The target is an RNA pyrophosphohydrolase from an unclassified member of Candidatus Pelagibacterales, an enzyme of the kind that trims pyrophosphate from the 5′ ends of RNA. The sequence used here may be only one domain of it. The binder is a nanobody, a single antibody domain that reaches its target mainly through three loops, CDR1, CDR2 and CDR3. Both chains are numbered sequentially from their first residue, so the nanobody numbers do not follow an antibody numbering scheme.

Target sequence: MLKEKYRRGVGMMIINKNQEIFIGQRFEKDKSAWQMPQGGIDKGEKTVDAVKREMHEETGIKKNFEILYETKTWHYYKLPVNLQKKLWGGKFVGQKQKWFLIHFKGKDGEINIKTKKPEFKKWKWTSSKKMMELIVPFKKKLYSDVVSEMAEELNNNN

Starting nanobody sequence: QVQLVESGGGLVQAGGSLRLSCAASGIKFPPLLMAWYRQDPGKQRALVARITIGGSTNYDDSVKGRFTISRDNAKNTVHLQMNSLKPEDTAVYYCNAVVGLFSAAYWGQGTQVTVSS

A model of the two together, with the target as the first chain:
């Protein structure tokens, strides 16, 4: 029996001083696809370096932030079967991701989604409840688990 | 006002079972996170098990395979099925809930579990 493979990645919950979460709308032809920023981990790259690189690449943020937390374990999601065949050469059934809680301390004008290879056509600050209403169904369990872990960390006050 | 009420504690012999329950009232939506903690006299509260709104669970190593956490989001309840109880499981067990991402945690009053040899 072959072991199911998951692509290694990072995700980020970027929050502002008003306790809002950054989401971006992907370039999808068929419908709105809102999500928090995420990306793959390059060979030999540490998770913290991957998340900083992906944050800069997708949102333009490279300063005026503080990383508050990296999740203790990997968070998994499977892709729908049709997407599994199309993405990453068909090698992966889904992704496994470390998630980071990041406090952005800058001004909105520092955000720039018009990067070299744009991921998002729009962005906004939103509540966790509204975010959960906007995301694609197959990511809802992942996002629920991520939001819950971040809430736990914020309440532990470390 | 949010309230958490635990039930199901008591005295049980080693090897026995108990089922703890916790009901959350004063909330409109299921909490993001519900959990059970326990506290021995003179010690800090320690996580026993937690369950997310989506059903994902995590357990302290000392209880894996013996304890099962579950929740009913429609009733805003969380349960802890405790099997194969040992004297070292003796503690006050507290229900914990985090309603929203930035909300404070809520705690129940605690329920005593005593496991005799």
């Amino acid at each position: 029996m072959l072991k199911e493979k998951y692509r290694r990645g990072v995700g980020m919950m970027i929050i502002n001083k008003n306790q809002e979460i950054f989401i971006g709308q992907r370039f999808e032809k068929d419908k709105s696809a809102w999500q928090m920023p995420q990306g793959g981990i390059d060979k030999g790259e540490k998770t913290v370096d991957a998340v900083k690189r992906e944050m800069h690449e997708e949102t333009g943020i490279k300063k005026n932030f503080e990383i508050l937390y990296e999740t203790k374990t990997w968070h998994y999601y499977k892709l729908p079967v049709n997407l599994q065949k199309k993405l990453w050469g068909g090698k992966f059934v889904g992704q496994k991701q470390k998630w980071f809680l990041i406090h952005f301390k800058g001004k909105d004008g520092e955000i720039n989604i018009k990067t070299k290879k744009p991921e998002f056509k729009k962005w906004k600050w939103t509540s966790s409840k509204k975010m959960m209403e906007l995301i694609v169904p197959f990511k809802k369990k992942l996002y629920s688990d991520v939001v819950s872990e971040m809430a736990e960390e914020l309440n532990n006050n470390n | 006002q949010v309230q958490l009420v635990e039930s199901g504690g008591g005295l049980v012999q080693a090897g026995g079972s108990l089922r703890l329950s916790c009901a959350a009232s004063g909330i409109k939506f299921p909490p993001l996170l519900m959990a059970w903690y326990r506290q021995d006299p003179g010690k800090q509260r320690a996580l026993v098990a937690r369950i997310t709104i989506g059903g994902s669970t995590n357990y302290d190593d000392s209880v894996k395979g013996r304890f099962t956490i579950s929740r009913d989001n429609a009733k805003n309840t969380v349960h802890l099925q405790m099997n194969s109880l040992k004297p070292e499981d003796t503690a006050v067990y507290y229900c914990n809930a985090v309603v929203g991402l930035f909300s404070a945690a809520y705690w129940g009053q605690g329920t005593q579990v005593t496991v005799s040899s």

All structures and binding effects described here are computed estimates from models, and none has been tested in the laboratory.

In the starting model, the nanobody sits across a surface made of helical residues, among them S128, K129 and a run from K141 to N155, together with the strand residues M13, I15, Q19 and I21. CDR3 supplies the greasy center. The binder's L101 lies among the target's M13, I21, S128, M150, A151 and L154, and its neighbor F102 covers I15, Q19 and L154. V98 touches N155, while the backbones of S103 and A105 hydrogen-bond to that same residue. CDR1 adds F29 against K129, L32 against V147 and L33 against E152, and the backbone of L32 hydrogen-bonds to S148. CDR2 is the polar side: R50 forms a salt bridge with E152, T52 hydrogen-bonds to D145, and S56 hydrogen-bonds to K141 and D145. This design is the first reference. Each candidate below changes the current reference, and replaces it only if it is predicted to be better.

The first candidate carries L33S/R50K/S103R and is computed to be strongly unfavorable, so the reference stays. In the reference, L33 and R50 both meet the target's E152, one by packing and the other by a salt bridge, while the S103 backbone bonds to N155. The candidate has no dependable modeled placement, so its new contacts cannot be read. S33 offers less greasy surface than leucine, which may contribute, but the three substitutions cannot be separated.

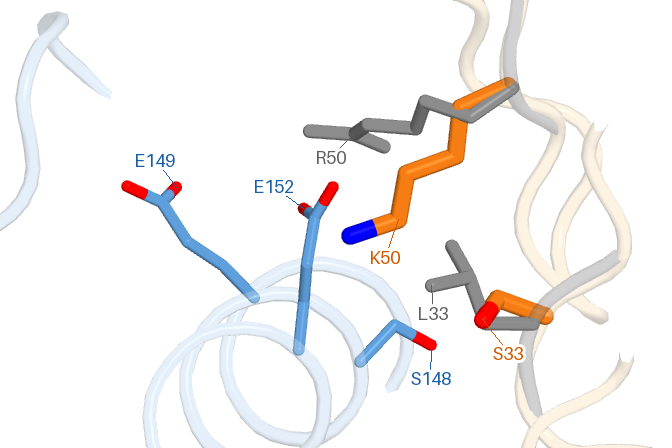
Close-up of R50K and L33S, with the variant laid onto the earlier pose: old side chains gray, new ones orange, and the target's S148, E149 and E152 blue. Only one of the repeated predictions is pictured each time, with dashes for its possible hydrogen bonds; the text counts only contacts that most of the models share.

Next comes I53L/S56E/S103H, which is also computed to be strongly unfavorable; the reference is unchanged. I53 only grazes the target's S144 and S148, whereas S56 hydrogen-bonds to K141 and D145. E56 would bring a negative charge close to the negative D145, a plausible source of trouble, although K141 is nearby too. The model again gives no reliable pose, and the blame cannot be assigned to one residue.

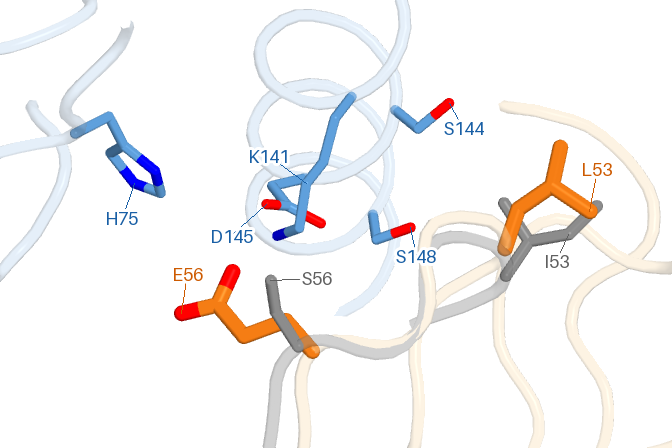
Close-up of S56E and I53L beside the target's K141, S144, D145 and S148.

The next candidate makes a single substitution in CDR3, F102Y. It is computed to be unfavorable, by a clear but not drastic margin, and the reference holds. F102 packs against the target's I15, Q19 and L154; Y102 keeps Q19 and L154 but loses I15. T52 gains packing on D145, which does not make up the difference. Tyrosine is still aromatic, but its added hydroxyl is probably less welcome beside greasy neighbors.

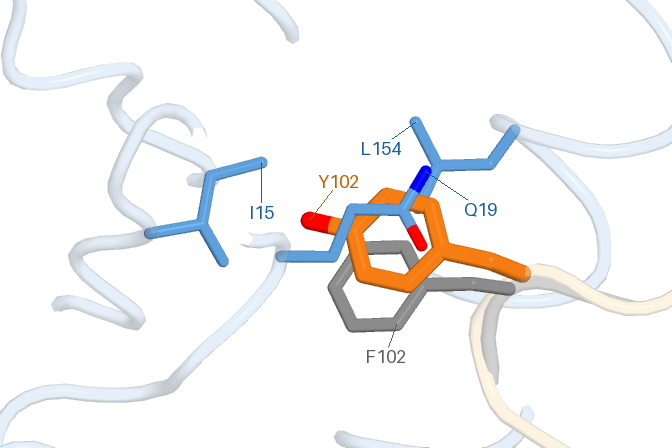
Close-up of F102Y with the target's I15, Q19 and L154.

L32N, alone in CDR1, is computed to be strongly unfavorable, and the reference is kept. L32 packs on the target's V147, and its backbone hydrogen-bonds to S148. Asparagine could in principle keep a backbone bond, but its polar side chain is a poor partner for valine, which is the likely reason for the loss. With no trustworthy pose for N32, that remains an inference.

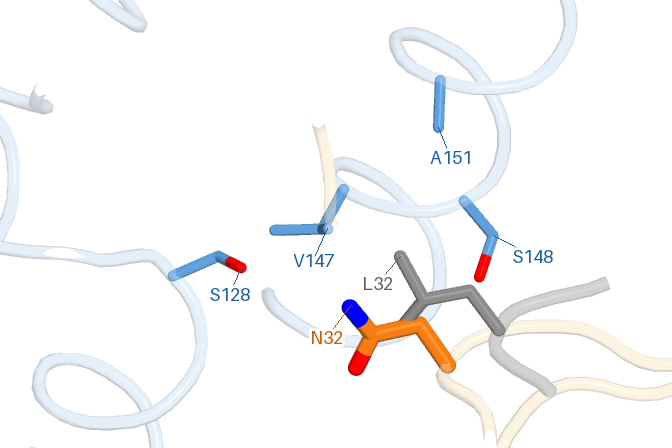
Close-up of L32N with the target's S128, V147, S148 and A151.

With L101V/F102N, two neighboring CDR3 residues change together. The pair is computed to be strongly unfavorable and is not carried forward. Between them, L101 and F102 cover most of the greasy target surface: M13, I21, M150, A151 and L154 for the first, I15 and L154 for the second. V101 is smaller and N102 is polar, so both probably give up greasy contact. The model does not settle, and the two effects stay entangled.

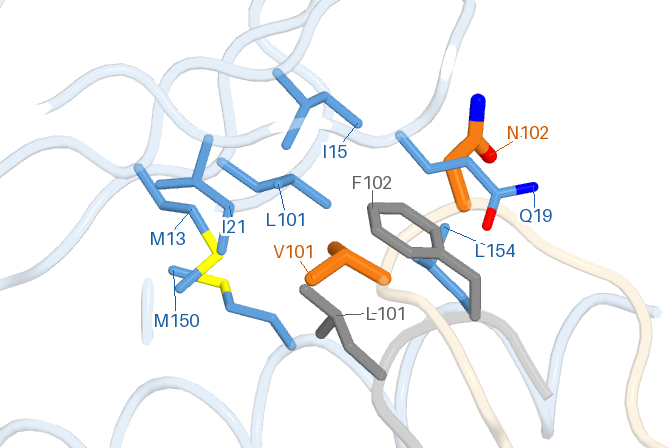
Close-up of L101V and F102N with the target's M13, I15, Q19, I21, M150 and L154.

S56D/L101S changes one residue in CDR2 and one in CDR3, and is computed to be strongly unfavorable; the reference remains. D56 places a negative charge where S56 bonds to K141 and D145, and S101 replaces a large greasy side chain with a small polar one. Either could hurt. The loss of greasy surface at 101 is an attractive explanation, but this pairing does not prove it, and no convincing bound model exists to inspect.

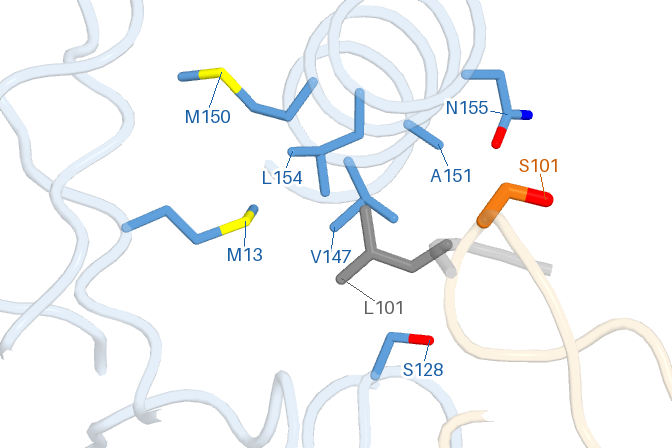
Close-up of L101S with the target's M13, S128, V147, M150, A151, L154 and N155.

The next candidate tests position 101 by itself, with L101D. It is computed to be strongly unfavorable, and here the effect belongs to one residue. Leucine sits among M13, I21, M150, A151 and L154 of the target; aspartate would bring a negative charge into that greasy setting, which most likely carries a heavy cost. No stable placement emerges for the variant, and the reference does not change.

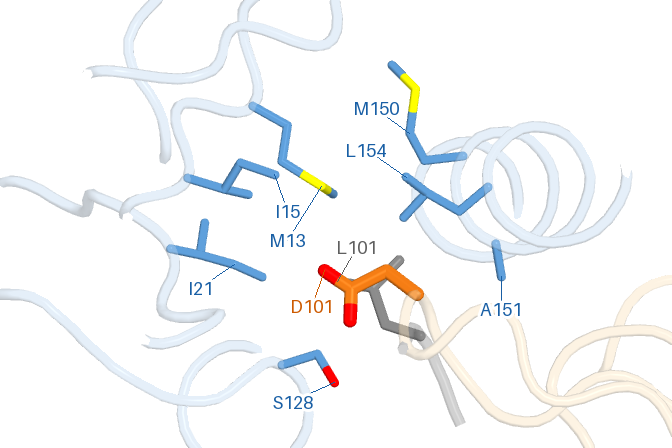
Close-up of L101D, laid onto the earlier pose, with the target's M13, I15, I21, S128, M150, A151 and L154.

G54Y/L101N/S103K spans CDR2 and CDR3. It is computed to be strongly unfavorable, leaving the reference in place. G54 merely skims the target's K141 and S144, so Y54 adds bulk where there was little contact. N101 puts a polar group in the greasy site, and K103 adds a long charged chain at a residue whose backbone bonds to N155. The polar residue at 101 is a reasonable suspect, but three changes and no firm pose prevent a verdict.

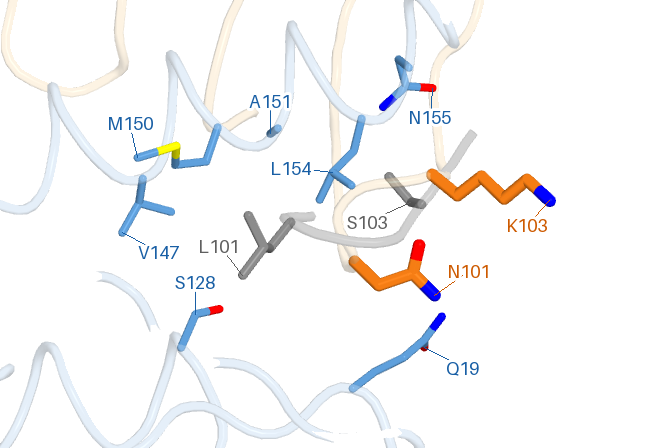
Close-up of L101N and S103K, laid onto the earlier pose, with the target's Q19, S128, V147, M150, A151, L154 and N155.

L32Y/T52V/L101S touches all three loops and is computed to be strongly unfavorable, so it is set aside. Y32 is much larger than the leucine that packs on V147. V52 cannot replace the side-chain hydrogen bond T52 makes to D145, and S101 surrenders greasy surface. Each is a possible cost, yet the lack of a settled model means their shares are unknown.

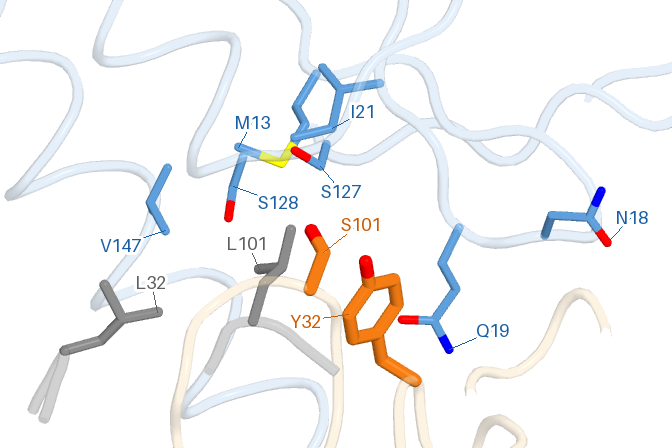
Close-up of L101S and L32Y with the target's M13, N18, Q19, I21, S127, S128 and V147.

S56K/S103H is computed to be strongly unfavorable too, and the reference is retained. S56 hydrogen-bonds to both K141 and D145. K56 might attract D145, but it also brings a positive charge near the positive K141, which may offset any gain. H103 is bulkier than serine next to N155. The pose is unreliable, and neither substitution can be singled out.

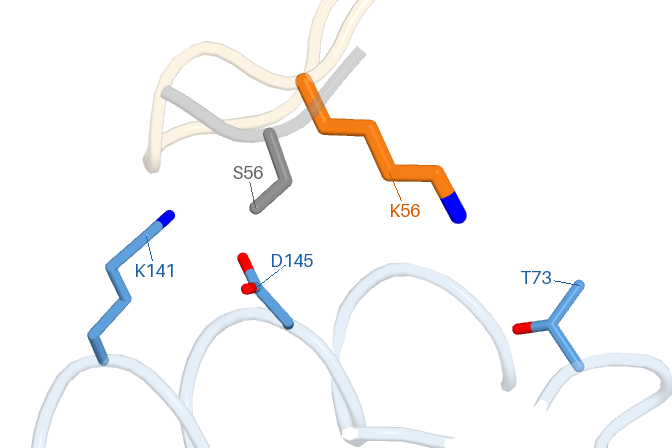
Close-up of S56K with the target's T73, K141 and D145.

L101I is the gentlest change at this position, since isoleucine has the same number of carbons and is just as greasy. Even so, it is computed to be strongly unfavorable, and the reference stands. What differs is shape: isoleucine branches closer to the backbone. The site formed by M13, I21, S128, M150, A151 and L154 may therefore be demanding about shape as well as greasiness, though there is no dependable model to confirm it.

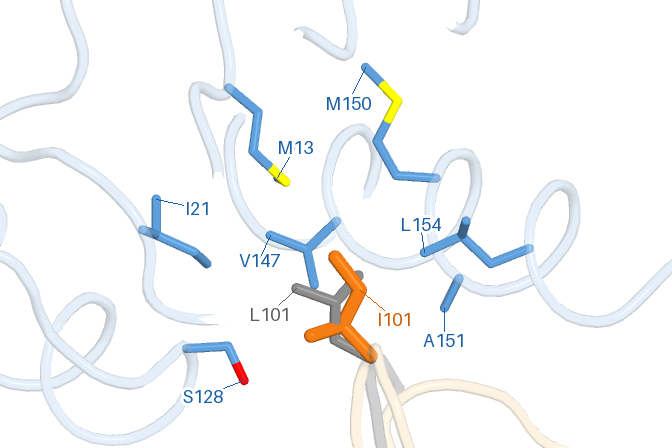
Close-up of L101I with the target's M13, I21, S128, V147, M150, A151 and L154.

S56T/A104P pairs a CDR2 substitution with one in CDR3. It is computed to be favorable, by a clear margin, and becomes the new reference. T56 keeps the hydrogen bonds to the target's K141 and D145 and adds packing on D145, consistent with threonine's extra methyl group. Position 104 grazes N155 before and after, so its contacts explain little. The gain belongs to the pair.

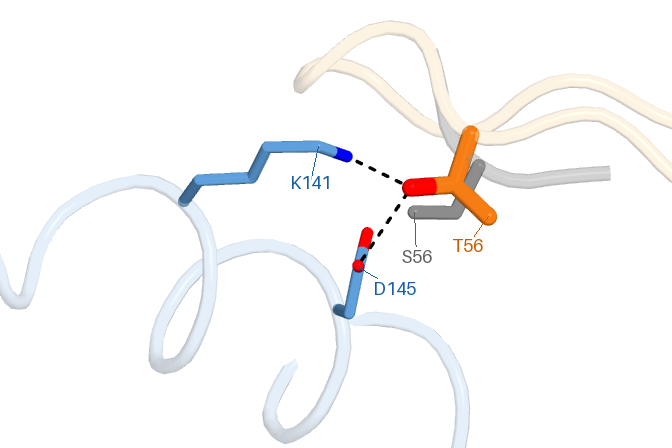
Close-up of S56T with the target's K141 and D145.

On that new reference, V98I is computed to be strongly favorable and is carried forward. In the updated model V98 packs only on the target's A151; I98 reaches A151, E152 and N155. Isoleucine is one carbon larger than valine and equally greasy, so the wider contact probably comes from its added size. As a lone substitution, it can be credited with the whole predicted gain.

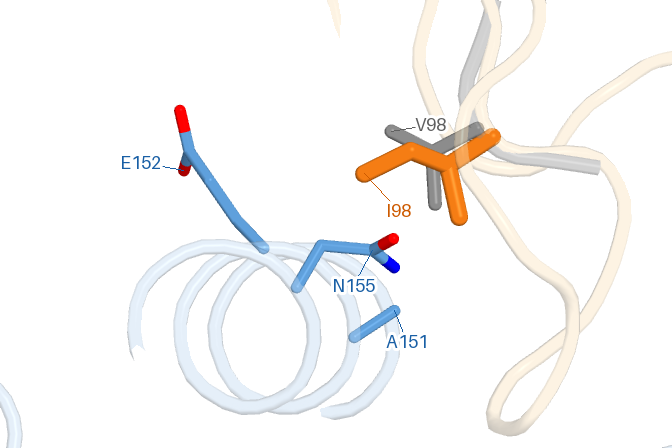
Close-up of V98I with the target's A151, E152 and N155.

I53L/G54F, two neighbors in CDR2, is computed to be unfavorable by a clear margin, and the reference is unchanged. F54 packs on K140, K141 and S144, where G54 only grazed the surface, and L32 gains packing on S148. Meanwhile L53 keeps a slight touch on S144 but loses S148, and R50 no longer packs on E152. More contact does not mean a better score here; perhaps the bulky phenylalanine disturbs its surroundings.

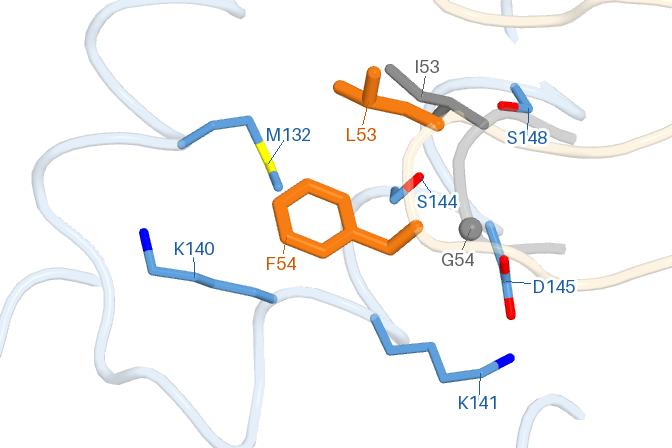
Close-up of G54F and I53L with the target's M132, K140, K141, S144, D145 and S148.

L32V/I53L/A105Q is computed to be favorable by a clear margin and becomes the reference. V32 preserves the packing on V147 and the backbone hydrogen bond to S148, while L53 grazes S144 and S148 just as I53 did. The visible change is at 105: Q105 keeps the backbone bond to N155 and also packs on that residue, as its longer side chain allows. That may be the source of the gain, but the three substitutions arrive together.

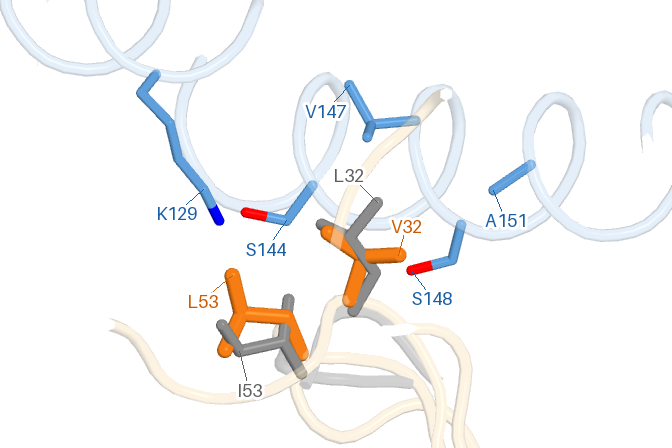
Close-up of L32V and I53L with the target's K129, S144, V147, S148 and A151.

R50G/L53I/T56R works entirely in CDR2 and is computed to be strongly unfavorable; the reference remains. This time the contacts can be read. G50 has no side chain to hold E152, so both the salt bridge and the packing vanish. R56 gains a salt bridge with D145 but gives up the hydrogen bonds of T56, while T52 loses its bond to D145 and V32 its packing on V147. The missing charge pair at 50 probably matters, though it is not isolated.

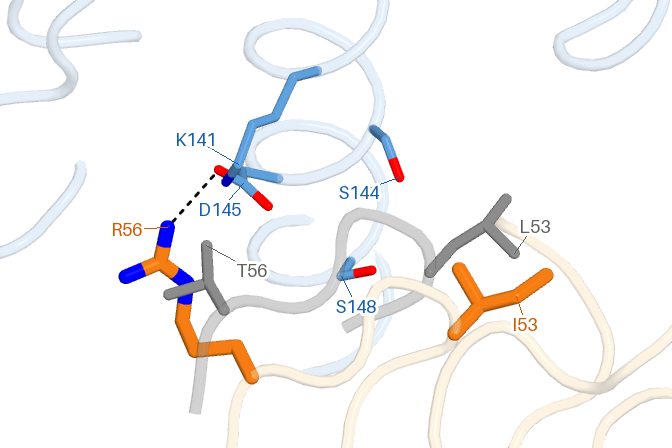
Close-up of T56R and L53I with the target's K141, S144, D145 and S148.

P104L, a single CDR3 substitution, is computed to be unfavorable by a clear margin, so P104 stays. Both residues only brush the target's N155, and the contacts therefore do not explain the difference. Proline is the more rigid residue, and its hold on the loop's shape may be what is lost.

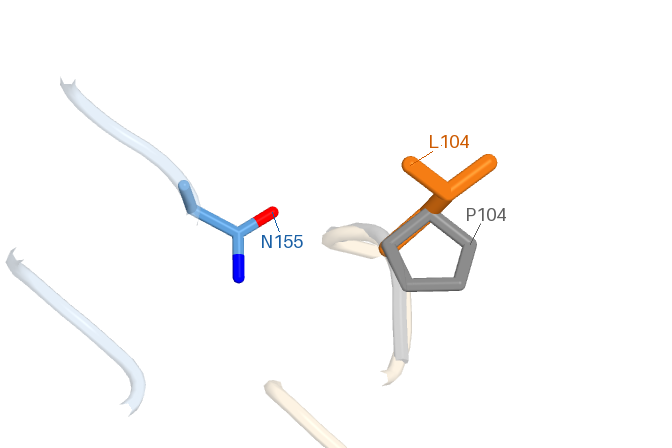
Close-up of P104L with the target's N155.

The best design overall is therefore the reference that came out of L32V/I53L/A105Q. It combines those substitutions with S56T, A104P and V98I, and is predicted to be far better than the starting nanobody.

Final nanobody sequence: QVQLVESGGGLVQAGGSLRLSCAASGIKFPPVLMAWYRQDPGKQRALVARITLGGTTNYDDSVKGRFTISRDNAKNTVHLQMNSLKPEDTAVYYCNAIVGLFSPQYWGQGTQVTVSS

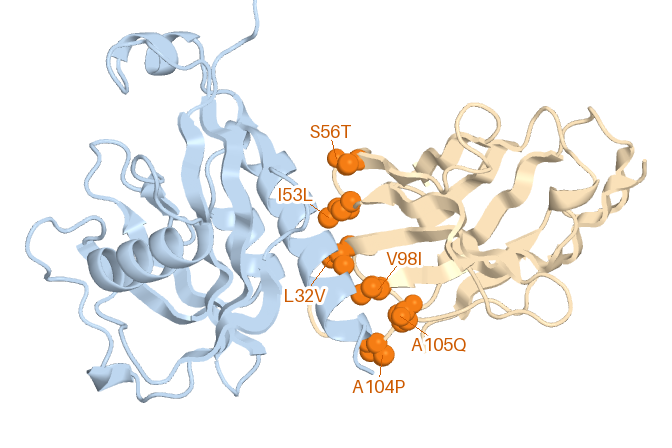
The whole final complex, with the target pale blue, the binder pale orange, and the side chains that differ from the start shown as orange spheres.

What the predictions favor is a greasy CDR3 center with a polar CDR2 rim. Position 101 wants leucine specifically: isoleucine and aspartate each fail alone, and valine, serine and asparagine appear only in failing combinations. Position 102 favors phenylalanine over tyrosine, and asparagine fares badly there in company. At 98, isoleucine beats valine by reaching further over the helix. At 32, a greasy side chain of moderate size suits V147; leucine and valine both serve, asparagine does not, and tyrosine is doubtful.

Around the rim, position 56 favors a small, neutral, hydrogen-bonding side chain, with threonine in the best design. Aspartate, glutamate, lysine and arginine all occur in losing combinations, so charge there looks risky, not proven harmful. Arginine at 50 pairs with E152, and threonine at 52 bonds to D145; their replacements also fail only in company, but keeping both is the cautious choice. L33, against E152, deserves the same care.

Near N155, the predictions favor proline over leucine at 104 and are compatible with glutamine at 105. Serine at 103 contributes through its backbone, and the larger histidine, lysine and arginine never appear in a winning candidate. Glycine at 54 is best left small, since both aromatic replacements sit in losing combinations. Position 53 seems more forgiving, as isoleucine and leucine both occur in reference designs. The main things to avoid are polar or charged groups in the greasy center, and added bulk that gains contacts at the edge while disturbing those already in place.